Side-chain swaps in an antibody Fv against an Imm1 family immunity protein

The target is an Imm1 family immunity protein from Actinokineospora inagensis, possibly a single domain of it.

Target sequence: MTFATAYYSRVHESVGIPLASAEELDALLVDLSTQPYPIAVQVYFEDDPTTPEFAIGVDRDHGVLYHSGRSHHGIWYSHDPTTSTAGVTEYENMDTPVEMPDSARLPLTQIRAAAAEFFHSRGDRPTSIAWREQT

Starting Fv sequence: VH: EVQLQQSGAELVRPGASVKLSCTASGFTFNLYSMHWVKQRPEQGLEWIGRIFPRRGSTRYAPKFQDKATITADTSSNTAYLQLSSLTSEDTAVYYCTRGNSNFNPYFEYWGQGTTLTVSS VL: DIQMTQTTSSLSASLGDRVTISCRASQDIGKSLNWYQQKPDGTVKLLIYYTSRLQSGVPSRFSGSGSGTDYSLTISNLEQEDIATYFCQQSHNFLYTFGGGTKLEIK

Predicted structure:
């Protein structure tokens, strides 16, 4: 039984990357962290059309999270409460640029743990990090 | 090959509602945002709103929140724009367009447009 | 919210000319500025995304530049097929807006 599918490149758009466990998701994030440019990954549970929108930006030793759904209706990014940074970083998703806020950047270890929470809960917004609604 | 095929021209009376369609092919429908854009004669382009087809989540420009309803049917790869309480101000060409992703999209592919005429 | 202004609503140029079309944002939008071509038959195509990146299949005579609030589309060596209206659009936030368009005619 396939639990989730990841998407980050048009090369695999039609099939995606199957993820049978949180460990497989984590291994993917670690692999992406070795790339010379930031990459954003979308993750869905294929047997649940109500899966919240979830994306993970990976930029070497940092990353960002995006979540929208269930009890959190707006557009939500991870948030570093200790920063006032106002910029953006370009991530590649499906071979095109997308911008994610620099105020959302957290150490990759925190991003990986939060991604595992999302996987284990089958879509709930992770609670191990702070979130900020984009207006 | 990415294609967005829009429904045909509509002529409707003031006060009625209309539902326009946009059928997608050549890409995985659930992975991209679908947007609607209005162009009145001698006017520029106005973004109406978008839908993320997998969940059906929507967002609208403020001026269209009480005018437009965007839906999608993932089994037929079709997005819809419903316009209510039509007036002459709704006479326009309506485009569907696909975003490059779910985030800060630019409009990568466009349908051919649907002409809506609101006339008594 | 973010207003996009194209102050030139129309212009004429000769075949082979170099033309620059300007677009100004009401606030800093970074690199999130895109350009579209609308042909007289109503067909719309993406030309330039992320300020300066050329969409696949678009001739290299099209280029884009700018940052902050000021952006431009440049068309070198104008061809007959470049007769169109050109629109800029910002994707900096979730309320996307377009410039008013610049209609290009060939003398």
């Amino acid at each position: 039984m396939t639990f989730a599918t990841a998407y980050y490149s048009r090369v695999h758009e039609s099939v995606g990357i199957p993820l049978a466990s949180a460990e497989e998701l984590d291994a993917l994030l670690v692999d992406l962290s070795t790339q010379p440019y930031p990459i954003a990954v979308q993750v869905y549970f294929e047997d649940d059309p109500t899966t919240p929108e979830f994306a993970i930006g990976v930029d070497r030793d940092h990353g960002v999270l995006y979540h929208s759904g269930r009890s959190h209706h707006g557009i939500w990014y991870s948030h570093d409460p200790t920063t006032s940074t106002a910029g953006v970083t370009e991530y590649e998703n499906m071979d095109t640029p997308v911008e994610m806020p620099d105020s959302a950047r957290l150490p990759l270890t925190q991003i990986r743990a939060a991604a595992a929470e999302f996987f284990h809960s089958r879509g709930d917004r992770p609670t191990s990090i702070a979130w900020r609604e984009q207006t | 090959e990415v294609q967005l095929q829009q429904s045909g021209a509509e002529l409707v009376r003031p006060g009625a509602s209309v539902k326009l369609s946009c059928t997608a092919s050549g890409f995985t429908f659930n992975l991209y945002s679908m947007h609607w854009v209005k162009q009145r004669p001698e006017q520029g382009l106005e973004w109406i709103g978008r839908i993320f087809p997998r969940r059906g989540s929507t967002r609208y420009a403020p001026k269209f929140q009480d005018k437009a309803t965007i839906t999608a049917d993932t089994s037929s790869n079709t997005a819809y724009l419903q316009l209510s309480s039509l007036t002459s101000e709704d006479t326009a060409v309506y485009y569907c367009t696909r975003g490059n992703s779910n985030f800060n999209p630019y409009f990568e592919y466009w349908g051919q447009g649907t002409t809506l005429t609101v006339s008594s | 919210d973010i207003q996009m202004t194209q102050t030139t609503s129309s212009l004429s140029a000769s075949l082979g000319d170099r033309v620059t079309i300007s677009c100004r944002a009401s606030q800093d939008i970074g690199k999130s500025l895109n350009w579209y071509q609308q042909k007289p038959d109503g067909t719309v195509k993406l030309l330039i995304y992320y300020t300066s990146r050329l969409q696949s299949g678009v001739p290299s005579r099209f280029s884009g530049s700018g940052s902050g609030t000021d952006y431009s589309l440049t068309i070198s060596n104008l061809e007959q097929e470049d007769i169109a209206t050109y629109f800029c659009q910002q994707s900096h936030n979730f309320l996307y807006t377009f410039g008013g368009g610049t209609k290009l005619e060939i003398k």

All structures here are models, and whether a swap strengthens, weakens or maintains binding is computed, not measured.

1. The starting Fv is the first reference; H: and L: mark its heavy and light chains, each numbered sequentially, and unprefixed residues are the target's. H:p.Ser101Ala replaces a CDR-H3 serine that grazes Asn93 and Val98, and L:p.Tyr49Lys a framework tyrosine resting on Pro97. The variant comes out far behind in the prediction. It cannot be placed reliably on the target, though losing the ring against proline is a plausible cost.

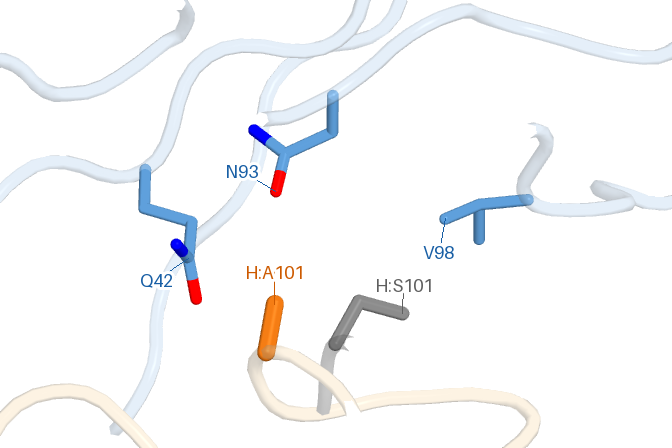
The H:p.Ser101Ala site near Gln42, Asn93 and Val98, with the old side chain gray, the new one orange and target residues blue. The close-ups each come from a single predicted structure, whose polar contacts are dashed; the description keeps to bonds found in a majority of the models.

2. H:p.Thr28Gly, L:p.Ser32Lys and L:p.Arg53Thr change residues that respectively hold Glu13, hydrogen-bond to Glu99 and form a salt bridge with Glu90. Together they are predicted to destabilize the complex greatly. No dependable binding mode emerges, perhaps because several glutamate partners change at once.

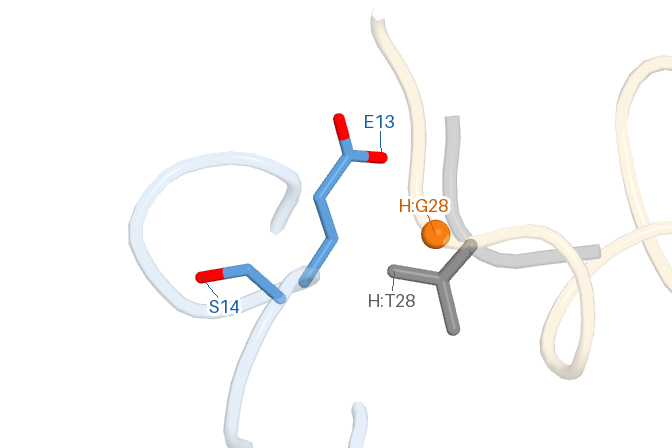
The H:p.Thr28Gly site with Glu13 and Ser14.

3. H:p.Arg55Asn alters a CDR-H2 residue lying along Thr50, Thr51 and Pro52, while L:p.Tyr49Asn takes the ring off Pro97. The prediction puts this variant behind. H:Asn55 meets Pro49 and bonds to the Thr51 backbone, but L:Asn49 only brushes Thr96, and H:Thr28 releases Glu13. The shorter side chains probably cover these surfaces less well.

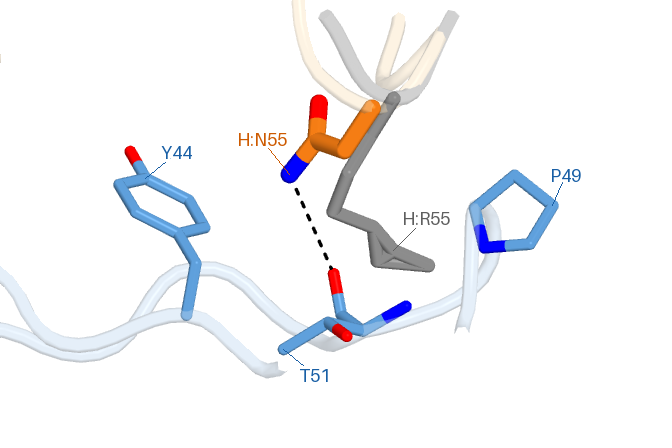
H:p.Arg55Asn with Tyr44, Pro49 and Thr51, the old binder overlaid on the new pose.

4. H:p.Phe52Ile replaces a ring against Glu53, and H:p.Arg54Gln an arginine that leans on Tyr44 and pairs with Glu46. Strong destabilization is predicted. The new residues still touch Glu53 and Tyr44, so the missing Glu46 salt bridge is the likeliest cause.

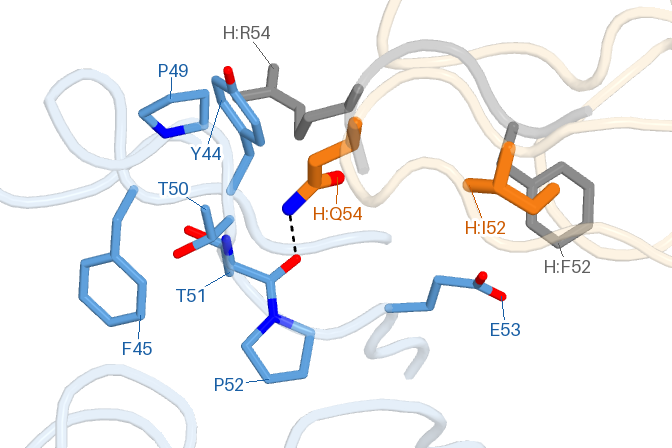
H:p.Arg54Gln and H:p.Phe52Ile with Tyr44, Glu53 and the Pro49–Pro52 loop.

5. In CDR-H1, H:p.Thr28Asn changes a residue whose backbone bonds to Glu13, and H:p.Leu31Val shortens one touching Tyr7 and Glu13. This pair falls far behind in the prediction. H:Asn28 makes only glancing contact, H:Val31 reaches just Tyr7, and H:Asn102 loses its bonds to Gln42 and Tyr44. A looser grip on Glu13 may unsettle the neighbouring loop.

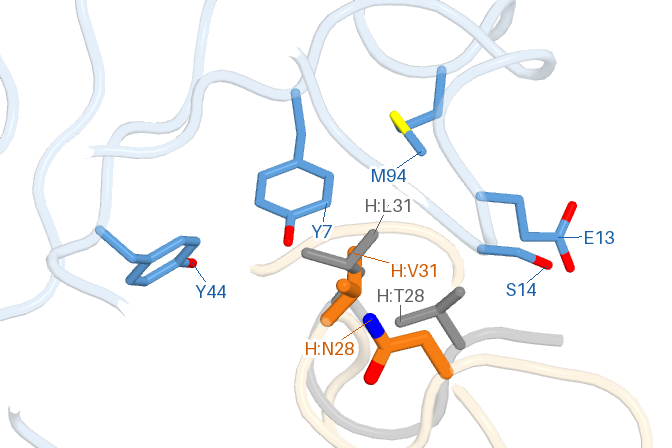
H:p.Leu31Val and H:p.Thr28Asn with Tyr7, Glu13 and Ser14.

6. Here H:p.Leu31Asn joins L:p.Tyr50Trp and L:p.Phe94Met. The leucine contacts Tyr7 and Glu13, the tyrosine covers Glu90, Pro97 and Glu99 and bonds to the last, and the phenylalanine sits on Ile75. The complex is predicted to be much less stable. Its geometry is too uncertain for contacts to explain why.

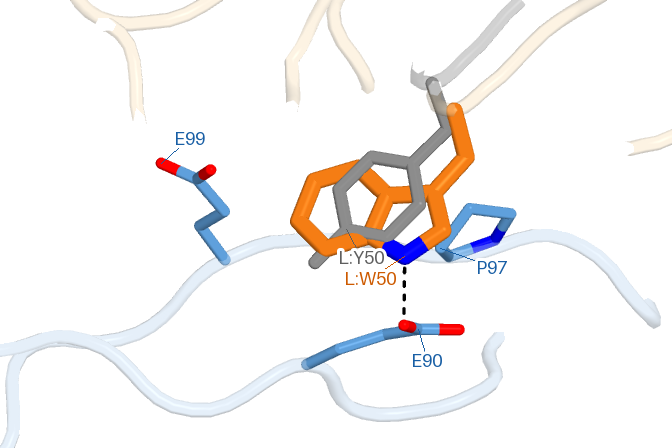
The L:p.Tyr50Trp site with Glu90, Pro97 and Glu99.

7. H:p.Phe52Tyr adds a hydroxyl beside Glu53, H:p.Asn104Arg replaces a residue bonded to the Glu99 backbone, and L:p.Phe94Asp puts a charge by Ile75. The variant comes out behind in the prediction. H:Tyr52 bonds to Glu53, and H:Arg104 reaches Ile75, Val98 and Tyr77, but the Fv shifts and CDR-H1 loosens from Glu13. Aspartate, which scarcely meets Ile75, probably suits that nonpolar spot poorly.

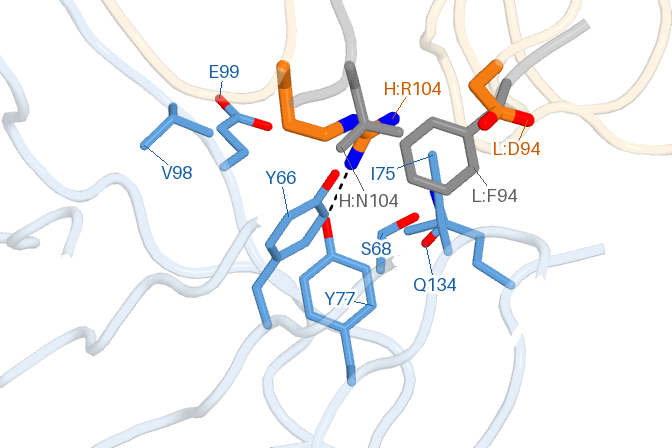
H:p.Asn104Arg and L:p.Phe94Asp with Ile75, Tyr77, Val98 and Glu99, the old binder overlaid on the new pose.

8. H:p.Tyr106Asp removes a ring from Thr96 and Pro97, L:p.Ser32Thr alters a hydrogen-bond partner of Glu99, and L:p.Phe94Trp enlarges the ring on Ile75. They are predicted to destabilize the complex severely. H:Asp106 hardly reaches its neighbours, L:Thr32 touches Glu99 without bonding, and L:Trp94 leaves Ile75 to skim Thr135. Lost ring packing and added negative charge near an acidic surface may both contribute.

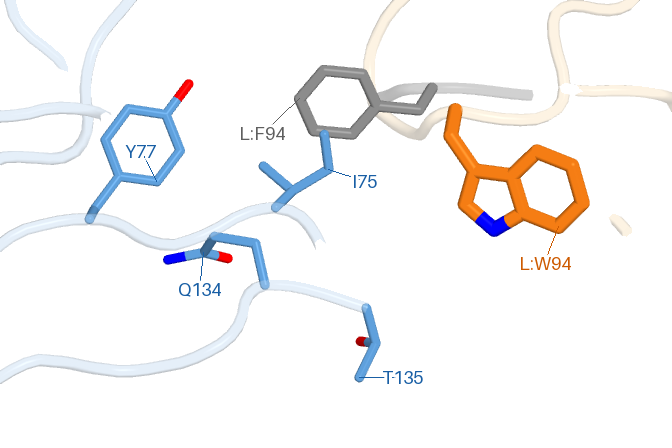
L:p.Phe94Trp with Ile75, Tyr77, Gln134 and Thr135.

9. H:p.Phe52Leu changes the ring against Glu53, and L:p.Tyr50Lys the ring across Glu90, Pro97 and Glu99. This variant comes out ahead in the prediction and becomes the reference. H:Leu52 keeps the Glu53 contact, L:Lys50 forms salt bridges with Glu90 and Glu99, and H:Tyr32 gains Met94. Charge pairing is a likely benefit, although neither swap is tested alone.

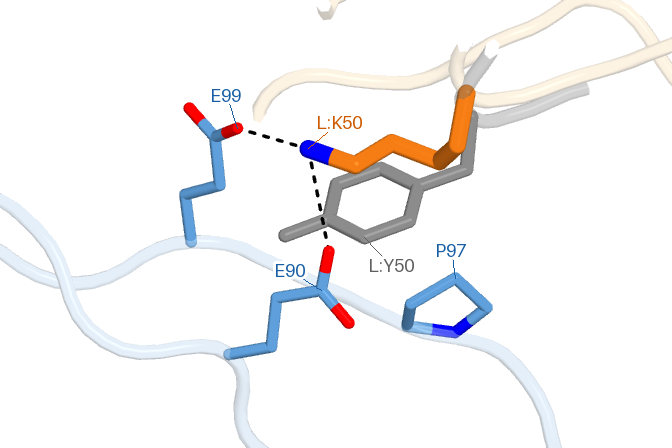
L:p.Tyr50Lys with Glu90, Pro97 and Glu99.

10. H:p.Leu31Ile and H:p.Leu52Thr introduce beta-branched residues where one leucine touches Tyr7 and Glu13 and the other Glu53. In the prediction they trail the new reference. Those contacts persist and H:Thr52 adds a bond to Glu53, while the H:Asn100 backbone loses Arg10. The contacts offer no clear explanation.

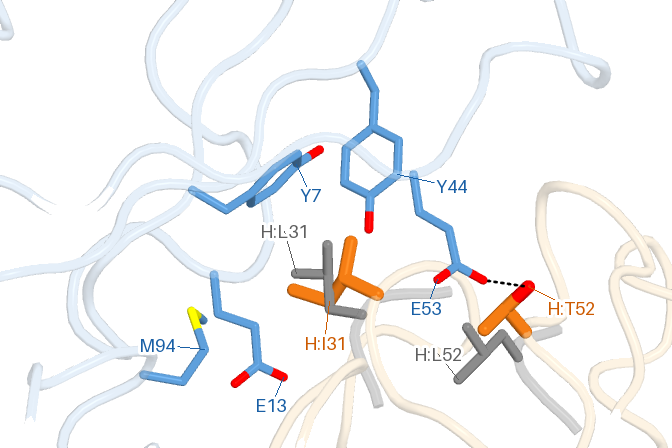
H:p.Leu31Ile and H:p.Leu52Thr with Tyr7, Glu13 and Glu53.

11. H:p.Leu31Phe enlarges the residue on Tyr7 and Glu13, while H:p.Asn102Val and L:p.Ser32Gly replace hydrogen-bond partners of Tyr44 and Glu99. The combination is predicted to destabilize the complex. H:Phe31 additionally reaches Met94, which H:Tyr32 gives up; H:Val102 lies against Gln42, and L:Gly32 has no lasting contact. The new packing apparently fails to repay the lost polar bonds.

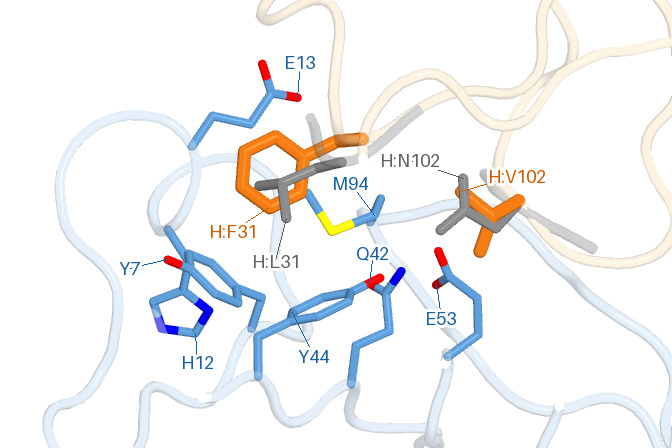
H:p.Leu31Phe and H:p.Asn102Val with Tyr7, Glu13, Gln42, Tyr44 and Met94.

12. H:p.Leu31Gly strips the side chain from Tyr7 and Glu13, and H:p.Asn102His places a ring at the Tyr44 hydrogen bond. The prediction leaves this variant far behind. H:His102 bonds and packs with Gln42 and Tyr44, but H:Gly31 makes little contact, and H:Thr28 loses its bond to the Glu13 backbone. Weakened CDR-H1 packing may outweigh the gains.

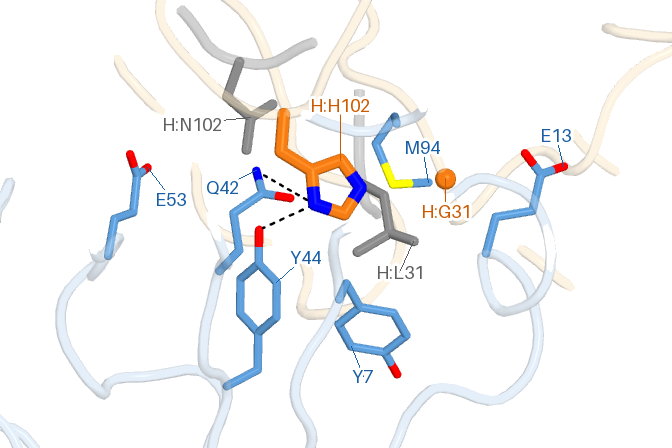
H:p.Asn102His and H:p.Leu31Gly with Tyr7, Glu13, Gln42 and Tyr44.

13. H:p.Tyr32Phe removes the hydroxyl from a residue bonded to Arg10 and Glu13, H:p.Leu52Phe restores the ring by Glu53, and L:p.Tyr49Arg replaces the one on Pro97. A large loss of stability is predicted. The model settles on no trustworthy arrangement. Since H:Phe52 is tolerated in the starting Fv, suspicion falls mainly on the tyrosine swaps.

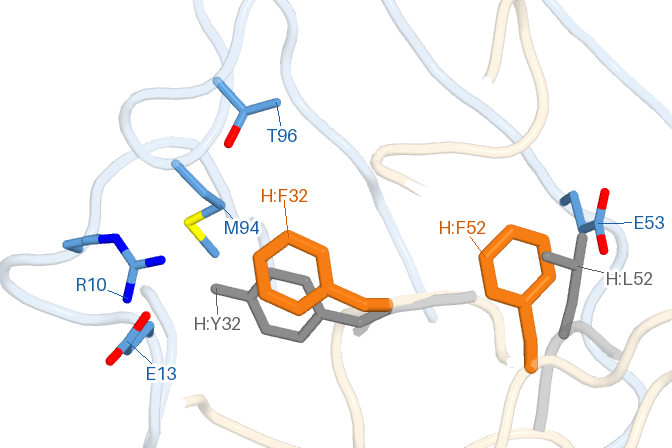
The H:p.Tyr32Phe and H:p.Leu52Phe sites with Arg10, Glu13, Glu53 and Met94.

14. H:p.Ser57Asp changes a residue with no persistent target contact, L:p.Gly30Pro one that grazes Glu99, and L:p.Lys50Phe the lysine bridging Glu90 and Glu99. These swaps are predicted to stabilize the complex, and all enter the reference. H:Asp57 stays clear of the target, L:Pro30 meets Val88, and L:Phe50 covers Glu90, Pro97 and Glu99. The salt bridges thus look dispensable, perhaps offset by nonpolar packing and a proline-stiffened CDR-L1.

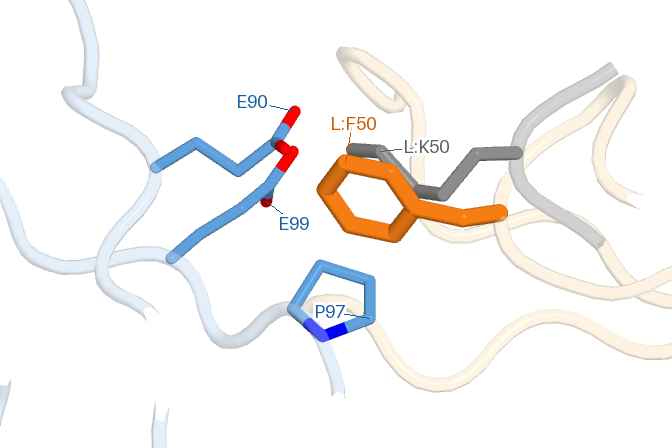
L:p.Lys50Phe with Glu90, Pro97 and Glu99.

15. H:p.Leu52Tyr enlarges the residue against Glu53, and L:p.Phe94Gly deletes the ring on Ile75. The variant lands far behind in the prediction. The Fv adopts a different pose, in which neither new residue holds the target. The phenylalanine may help fix the orientation, although both variants carrying H:Tyr52 also move.

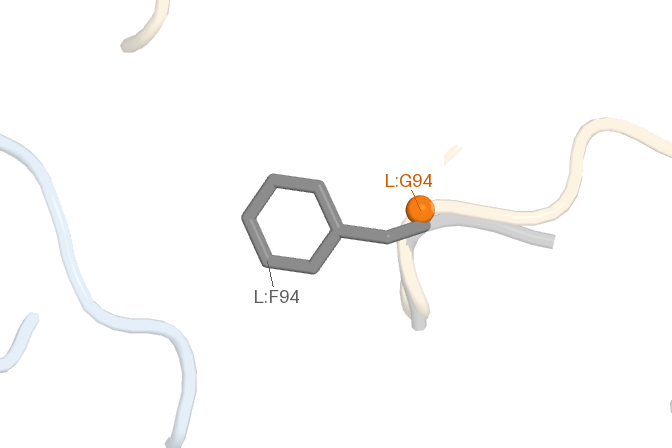
L:p.Phe94Gly, the old binder overlaid on the new pose, with no target residue near enough to draw.

16. H:p.Asn104Gly replaces a residue now only brushing Val98 and Glu99, and L:p.Lys31Ser one whose backbone bonds to Glu99. The pair comes out ahead in the prediction and is kept. H:Gly104 just skims Val98, as L:Ser31 does Glu99, so their own contacts do not explain the gain. Elsewhere H:Arg59 meets Ile75, the H:Asn100 backbone bonds to Thr96, and L:Asn93 reaches Gln134, suggesting that the loops settle differently.

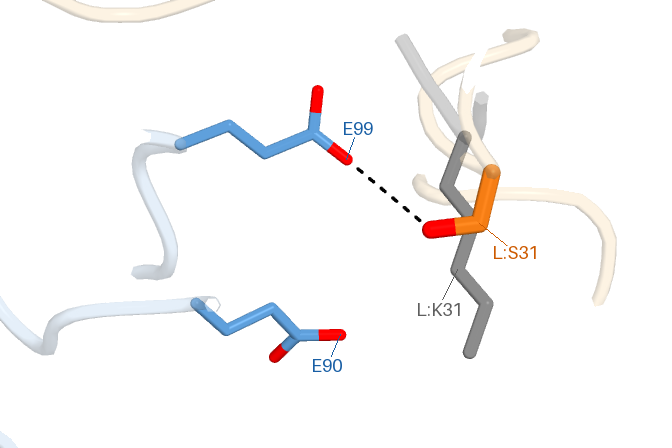
L:p.Lys31Ser with Glu90 and Glu99.

Variant 16 is the best overall, far ahead of the start in the prediction and with a confidently modelled interface. Relative to the start it carries H:p.Phe52Leu, H:p.Ser57Asp, H:p.Asn104Gly, L:p.Gly30Pro, L:p.Lys31Ser and L:p.Tyr50Phe.

Final Fv sequence: VH: EVQLQQSGAELVRPGASVKLSCTASGFTFNLYSMHWVKQRPEQGLEWIGRILPRRGDTRYAPKFQDKATITADTSSNTAYLQLSSLTSEDTAVYYCTRGNSNFGPYFEYWGQGTTLTVSS VL: DIQMTQTTSSLSASLGDRVTISCRASQDIPSSLNWYQQKPDGTVKLLIYFTSRLQSGVPSRFSGSGSGTDYSLTISNLEQEDIATYFCQQSHNFLYTFGGGTKLEIK

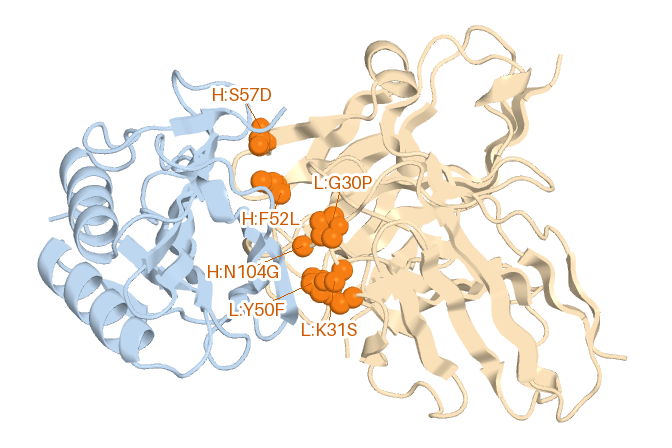
The whole final complex, with the target pale blue, the binder pale orange and side chains that differ from the start as orange spheres.

Because swaps always come in groups, preferences at single positions are inferences. The predictions favor a binder that holds Glu13 with H:Thr28, H:Leu31 and the hydroxyl-bearing H:Tyr32, and offers arginines to Glu46 and Glu90, from H:Arg54 and L:Arg53. Small polar residues suit Tyr44 and Glu99, as H:Asn102 and L:Ser32 do, while leucine at H:52 sits well against Glu53. In the centre, H:Asn100 bonds to Thr96 and H:Phe103 packs against Ala55, Tyr66 and Val98, though neither is varied.

The predictions also favor aromatic cover on Pro97, from L:Tyr49, L:Phe50 and H:Tyr106, and on Ile75, from L:Phe94. Lysine is a workable alternative at L:50, and the improving swaps at H:104, L:30 and L:31 bring in compact residues. They disfavor replacing H:Leu31, L:Ser32, L:Tyr49 or L:Phe94, since every variant that does so falls behind, and trading established glutamate contacts or ring packing for new polar bonds generally fares poorly.